Engineer: The most distinctive feature of this site is a tryptophan on a target helix, a broad aromatic surface with glutamates nearby. What are we working with?

Analyst: The target is adenylate cyclase type 10 from the coral *Desmophyllum pertusum*, possibly one domain of it, and the binder is a nanobody.

Target sequence: MSVHGFVKIVEFWLLKLHDDGKNKQNEHEVHKALKRLKDALHHHPLFDARRLHLLAYHNLLRGKKDKCKAKLRKCCSRSKRMGLWLEVEWANKNMKEWFNDEKESEESEKGYQGTSMFTLPKPTRD

Starting nanobody: EVQLVESGGGLVQAGGSLRLSCVASGITSGLKYMAWYRQPPGNERDWVATIYDDGTHYADSVKGRFTVSRDNAKNTLYLQMNSLEPEDTATYYCWDYFRDIWGQGTLVTVSS

Analyst: Residues are numbered sequentially along each chain. The tryptophan is W85, and its neighbours include L84, L86, E87 and E89. The loop residues L46 and F47 add a second greasy patch. In the starting model, the binder's H57 and W47 pack on W85, Y52 packs on L86, and T50 hydrogen-bonds to the backbone of G83. The third binding loop (CDR3) covers L46 and F47 with W95, Y97 and D100. Structures and binding verdicts alike are calculated here, not measured, so whether any of these designs really binds is unknown.

Engineer: Step one is D53S/D100A, in CDR2 and CDR3. How does it fare against the starting design?

Analyst: It is predicted to diminish binding by a large margin, so the starting design carries forward. D53 lies at the edge, just reaching target T115, while D100 rests on F47. The variant has no reliable modelled pose, so its new contacts can't be read. Alanine's smaller side chain may cover F47 less well, but the two changes aren't separated.

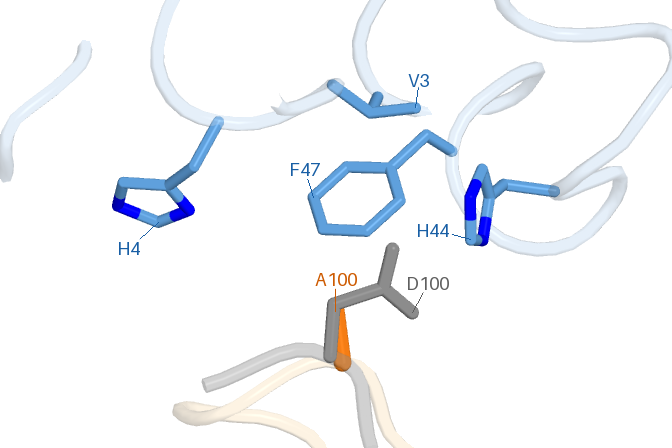
Close-up of D100A near target residues V3, H4, H44 and F47, with the old side chain gray, the new one orange and the target's residues blue. These views use one predicted model apiece and draw its polar contacts as dashes; only those that persist from model to model count as bonds in the text.

Engineer: Step two is H57R/D100L, again on the starting design. What does the calculation say?

Analyst: Predicted binding is weaker, and the best design so far is unchanged. H57 packs on target W85 and D100 on F47. With no trustworthy pose for the variant, the contacts don't explain the loss or show which change matters.

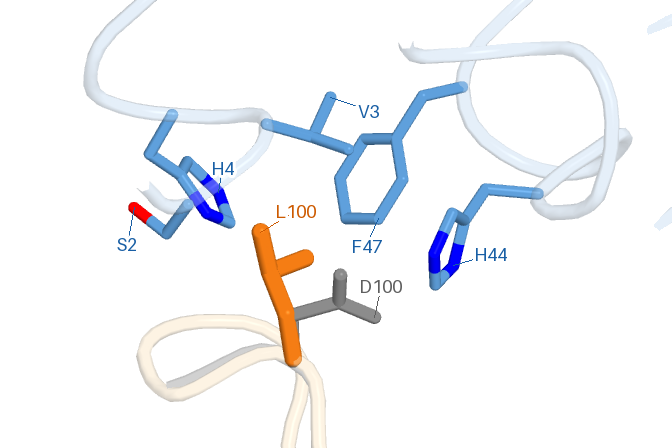
Close-up of D100L, laid onto the earlier design's pose, near target residues S2, V3, H4, H44 and F47.

Engineer: Step three is T50L/Y97S, one change in CDR2 and one in CDR3. And the result?

Analyst: This pair is strongly disfavored by the calculation, and the starting design stays in place. T50's side chain hydrogen-bonds to the backbone of G83; Y97 packs on H4, F47 and L84. Leucine cannot make that hydrogen bond and serine has no aromatic ring, so both losses may contribute, though the variant's pose is too uncertain to confirm it.

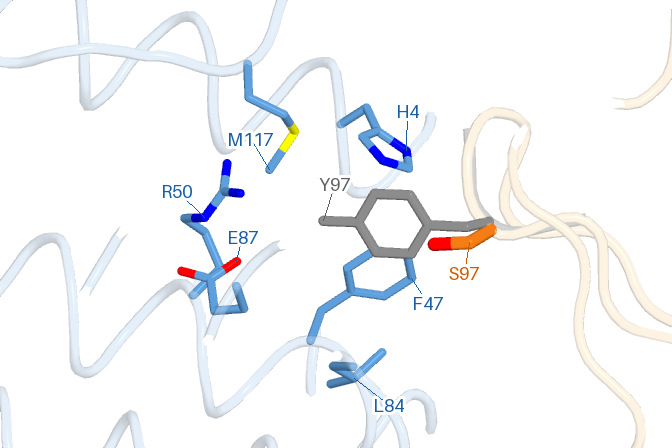
Close-up of Y97S, laid onto the earlier design's pose, near target residues H4, F47, R50, L84, E87 and M117.

Engineer: Step four is D53E/W95I. Where does that land?

Analyst: The modelled interaction gets stronger, and this becomes the best design so far. W95 packs on target L46, F47 and L84, whereas I95 only grazes L46. Around it, the binder's Y97 now packs on L46, and Y33 gains L84 and a hydrogen bond to the backbone of L86. E53 has no steady contact. A plausible inference is that the smaller isoleucine leaves room for the neighbouring tyrosines to settle.

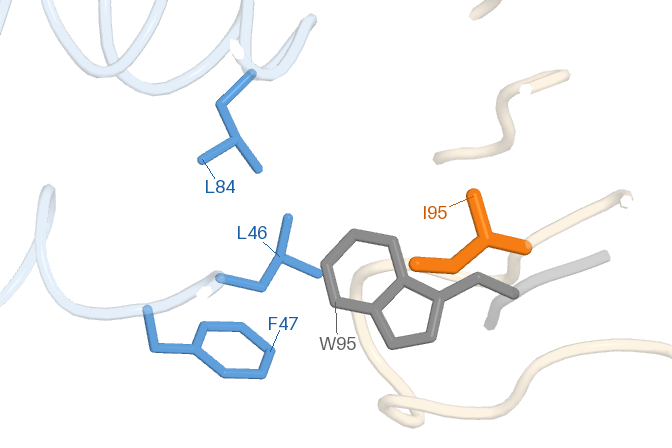
Close-up of W95I near target residues L46, F47 and L84.

Engineer: Step five is Y97T/F98T, adjacent positions in CDR3, on that new design. What happens?

Analyst: It is expected to be a much weaker binder, so the D53E/W95I design stays. There, Y97 packs on L46, G83 and L84 and its side chain hydrogen-bonds to the backbones of M82 and G83, while F98 packs on L86 and S116. The variant's pose is unreliable, but the likely cost is two aromatic rings exchanged for small side chains.

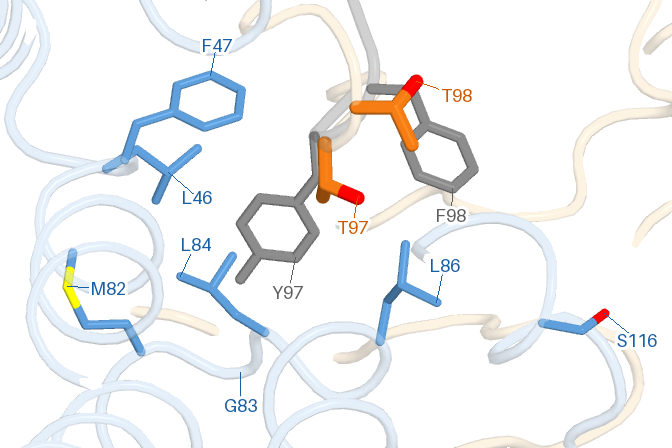
Close-up of Y97T and F98T near target residues L46, F47, M82, G83, L84, L86 and S116.

Engineer: Step six is E53Q/F98W. Does a larger aromatic at 98 change the picture?

Analyst: Predicted binding is weaker, so nothing carries forward. W98 keeps L86, loses S116 and gains a hydrogen bond from its own backbone to H4. Q53 just reaches Q113. The binder's D54 also moves away from E89, a residue of like charge, which should help if anything. These contacts don't explain the result.

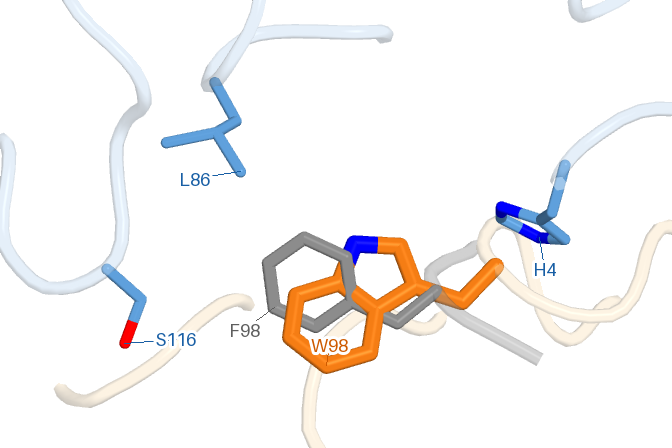
Close-up of F98W near target residues H4, L86 and S116.

Engineer: Step seven is I95W/D100L, which puts the original tryptophan back at 95. How does it compare?

Analyst: It is disfavored by the calculation, and I95 stays. W95 regains L46 and F47, and L100 packs on H4 and F47. Yet Y97 loses L46 and its hydrogen bonds to the backbones of M82 and G83. The bulky tryptophan may displace Y97, though D100L could share the blame.

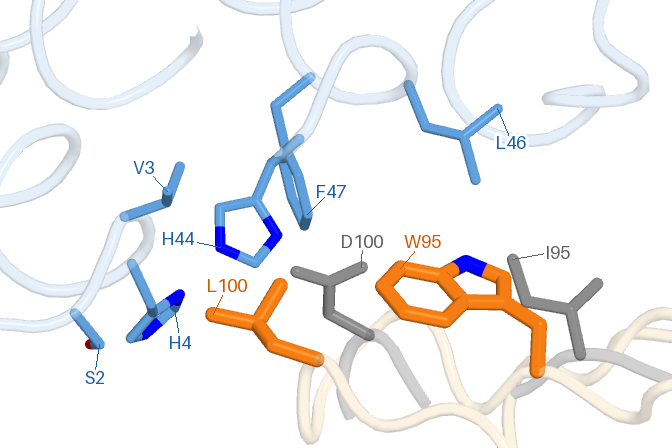
Close-up of D100L and I95W near target residues S2, V3, H4, H44, L46 and F47.

Engineer: Step eight is H57N/D100A. What is the verdict?

Analyst: Binding is predicted to drop sharply, and the best design so far holds. N57 still packs on W85. D100 loses a hydrogen bond to H44, but A100 packs on V3, H4 and F47. The contacts don't account for so large a fall.

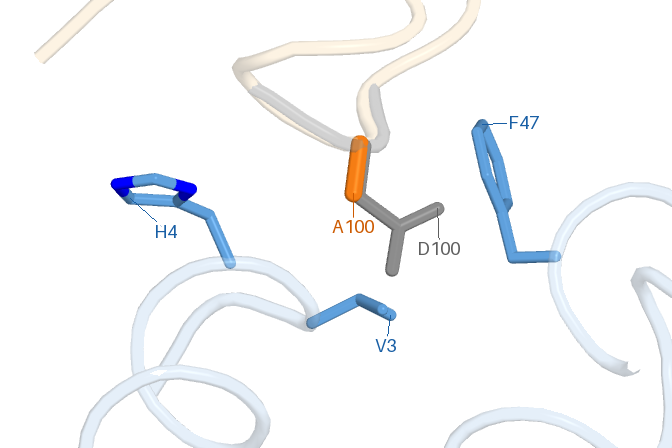
Close-up of D100A, with the old binder laid onto the new pose, near target residues V3, H4 and F47.

Engineer: Step nine is Y52K/D100K, two lysines facing the target. And here?

Analyst: The predicted binding is about the same, so the best design so far is kept. Y52 packs on W85, L86 and E89 and hydrogen-bonds to E89. K52 still packs on W85 and L86, and forms a salt bridge with E89. K100 keeps F47 but not the hydrogen bond to H44. The opposite charge at 52 may make up for the lost tyrosine.

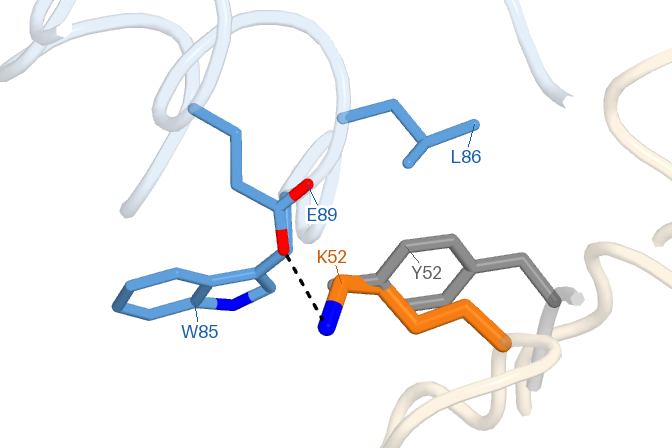
Close-up of Y52K near target residues W85, L86 and E89.

Engineer: Step ten is H57R/F98N. What does that do?

Analyst: The calculation sees no real difference, and the best design so far remains. R57 packs on W85, as H57 did, and adds a salt bridge with E89. N98 gives up L86 and S116 for a slight touch on H4. Perhaps the gained charge pairing offsets the lost aromatic packing.

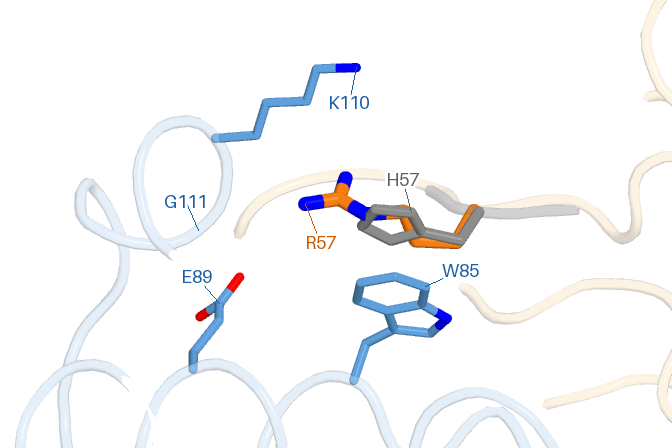
Close-up of H57R near target residues W85, E89, K110 and G111.

Engineer: Step eleven is Y97W/D100E, keeping an aromatic at 97 and an acid at 100. The outcome?

Analyst: The modelled interaction gets weaker, so neither change is kept. W97 packs on L46 and L84 but loses G83 and both hydrogen bonds to the target backbone. E100 hydrogen-bonds to H4 and packs on it and F47. Tryptophan lacks tyrosine's hydroxyl, which may be why aromatic bulk alone falls short.

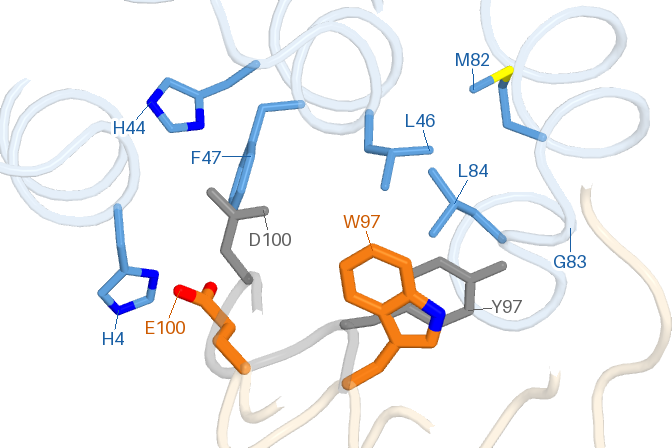
Close-up of Y97W and D100E near target residues H4, H44, L46, F47, M82, G83 and L84.

Engineer: Step twelve is I95W/D100A. How does this version of tryptophan 95 do?

Analyst: It is expected to be a weaker binder, and I95 stays again. W95 packs on L46 and F47, and A100 keeps F47. Y97 gains F47 but loses L46 and its side-chain hydrogen bonds to the backbones of M82 and G83. As in step seven, the bulk at 95 may disturb Y97, but position 100 changes both times.

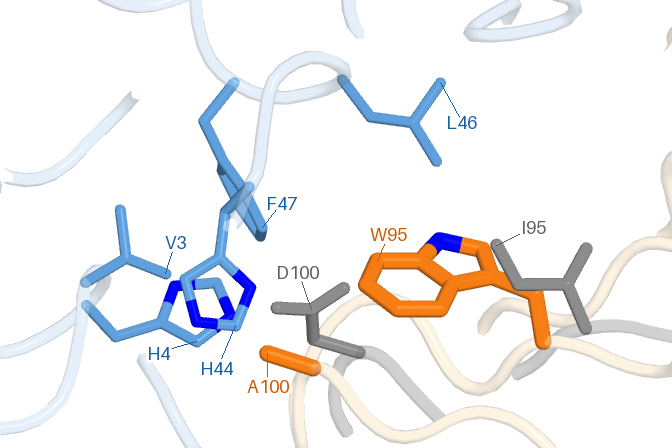
Close-up of D100A and I95W near target residues V3, H4, H44, L46 and F47.

Engineer: Step thirteen is K32D/D54N, in CDR1 and CDR2. What is the result?

Analyst: Predicted binding is stronger, and this is the new best design so far. D54 sits near E89, negative beside negative; N54 hydrogen-bonds to E89 and packs on it. Position 32 has no steady target contact before or after. Removing a like charge is the probable benefit, although K32D isn't tested separately.

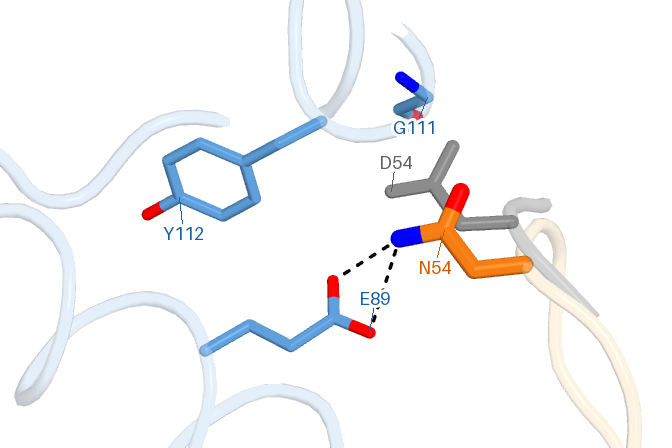
Close-up of D54N near target residues E89, G111 and Y112.

Engineer: Step fourteen is N54D/D100Y, on that updated design. Where does it end up?

Analyst: It is predicted to diminish binding greatly, so N54 and D100 stay. D54 has no steady target contact. Y100 packs on V3, H4, V7 and F47, but Y97 loses its hydrogen bond to the backbone of G83 and Y52 no longer packs on E89. Restoring a negative charge near E89 may hurt, but the tyrosine's share is unknown.

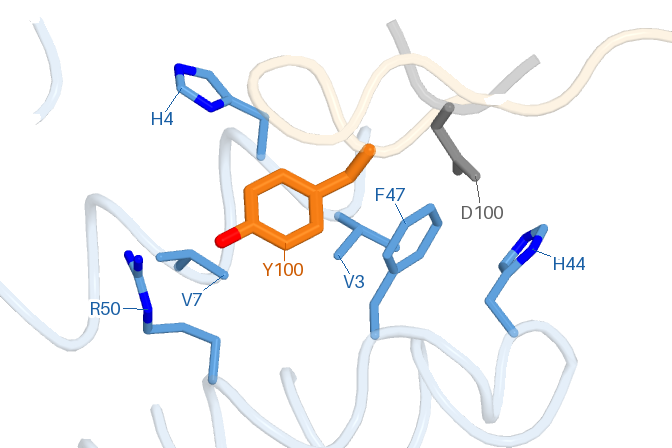
Close-up of D100Y near target residues V3, H4, V7, H44, F47 and R50.

Engineer: Step fifteen is Y97S/D100E. What follows?

Analyst: The calculation disfavors it, and the best design so far stands. Y97 packs on G83 and L84 and hydrogen-bonds to the backbones of M82 and G83; S97 has no steady target contact. E100 packs on H44, L46 and F47. Serine is probably too small to replace the tyrosine.

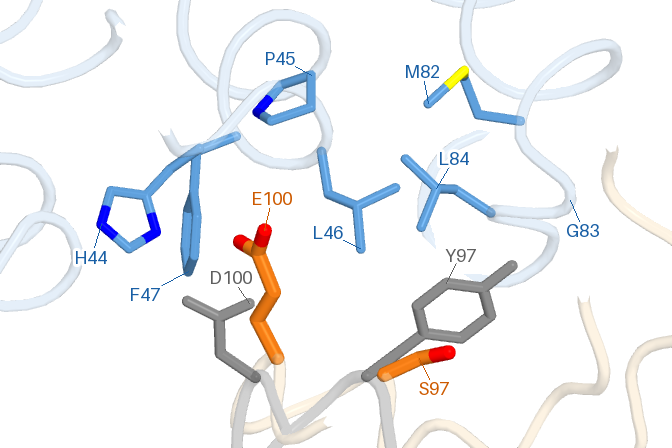
Close-up of D100E and Y97S near target residues H44, P45, L46, F47, M82, G83 and L84.

Engineer: Step sixteen is T50I/Y52L, both in CDR2. How does it score?

Analyst: Predicted binding is far weaker, so the best design so far is untouched. T50 hydrogen-bonds to the backbone of G83 and packs on W85; Y52 packs on W85, L86 and E89 and hydrogen-bonds to E89. The variant's pose is unreliable, but greasy side chains can't make either hydrogen bond, a likely cost.

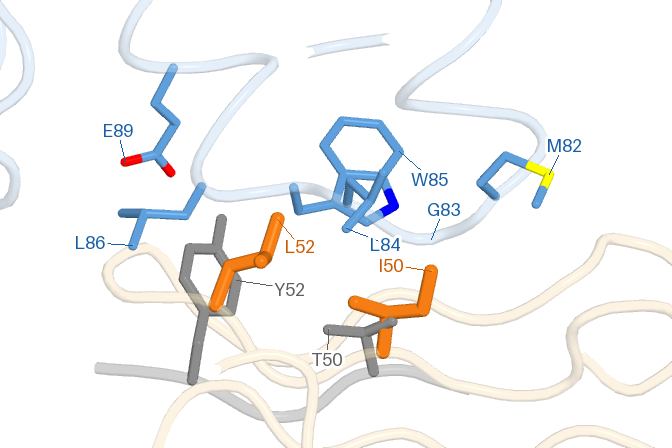
Close-up of Y52L and T50I, laid onto the earlier design's pose, near target residues M82, G83, L84, W85, L86 and E89.

Engineer: So which design finishes on top?

Analyst: The one from step thirteen, carrying K32D, D53E, D54N and W95I. It is predicted to bind far better than the starting design, with moderate confidence in its modelled interface.

Final nanobody: EVQLVESGGGLVQAGGSLRLSCVASGITSGLDYMAWYRQPPGNERDWVATIYENGTHYADSVKGRFTVSRDNAKNTLYLQMNSLEPEDTATYYCIDYFRDIWGQGTLVTVSS

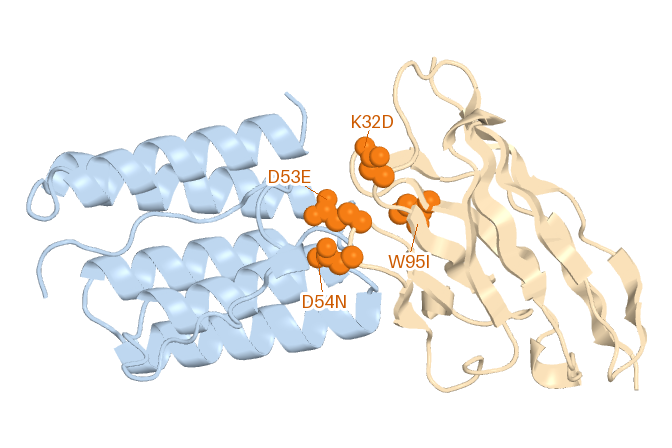
The whole final complex, with the target pale blue, the binder pale orange and the side chains that differ from the start shown as orange spheres.

Engineer: What does this target want from a binder?

Analyst: The predictions favor a tyrosine at 97, combining an aromatic ring with a hydroxyl that can reach the backbones of M82 and G83; serine, threonine and tryptophan all lose there, each alongside another change. They favor threonine at 50, where leucine and isoleucine both come with large drops. Isoleucine looks better than tryptophan at 95, perhaps because it leaves Y97 undisturbed.

Near E89, the binder does best with a neutral, polar or positive side chain: asparagine at 54, tyrosine or possibly lysine at 52, and histidine or possibly arginine at 57 against W85. Avoid an acid at 54 and, more tentatively, a purely greasy residue at 52. Position 98 is less settled: asparagine holds level beside H57R, while tryptophan and threonine lose in other pairs. At 100, aspartate is the safest choice beside F47, since no replacement improves the prediction, but none is tested alone. The broader lesson is that extra contacts don't guarantee stronger predicted binding, especially when a bulky change costs a neighbour its hydrogen bonds.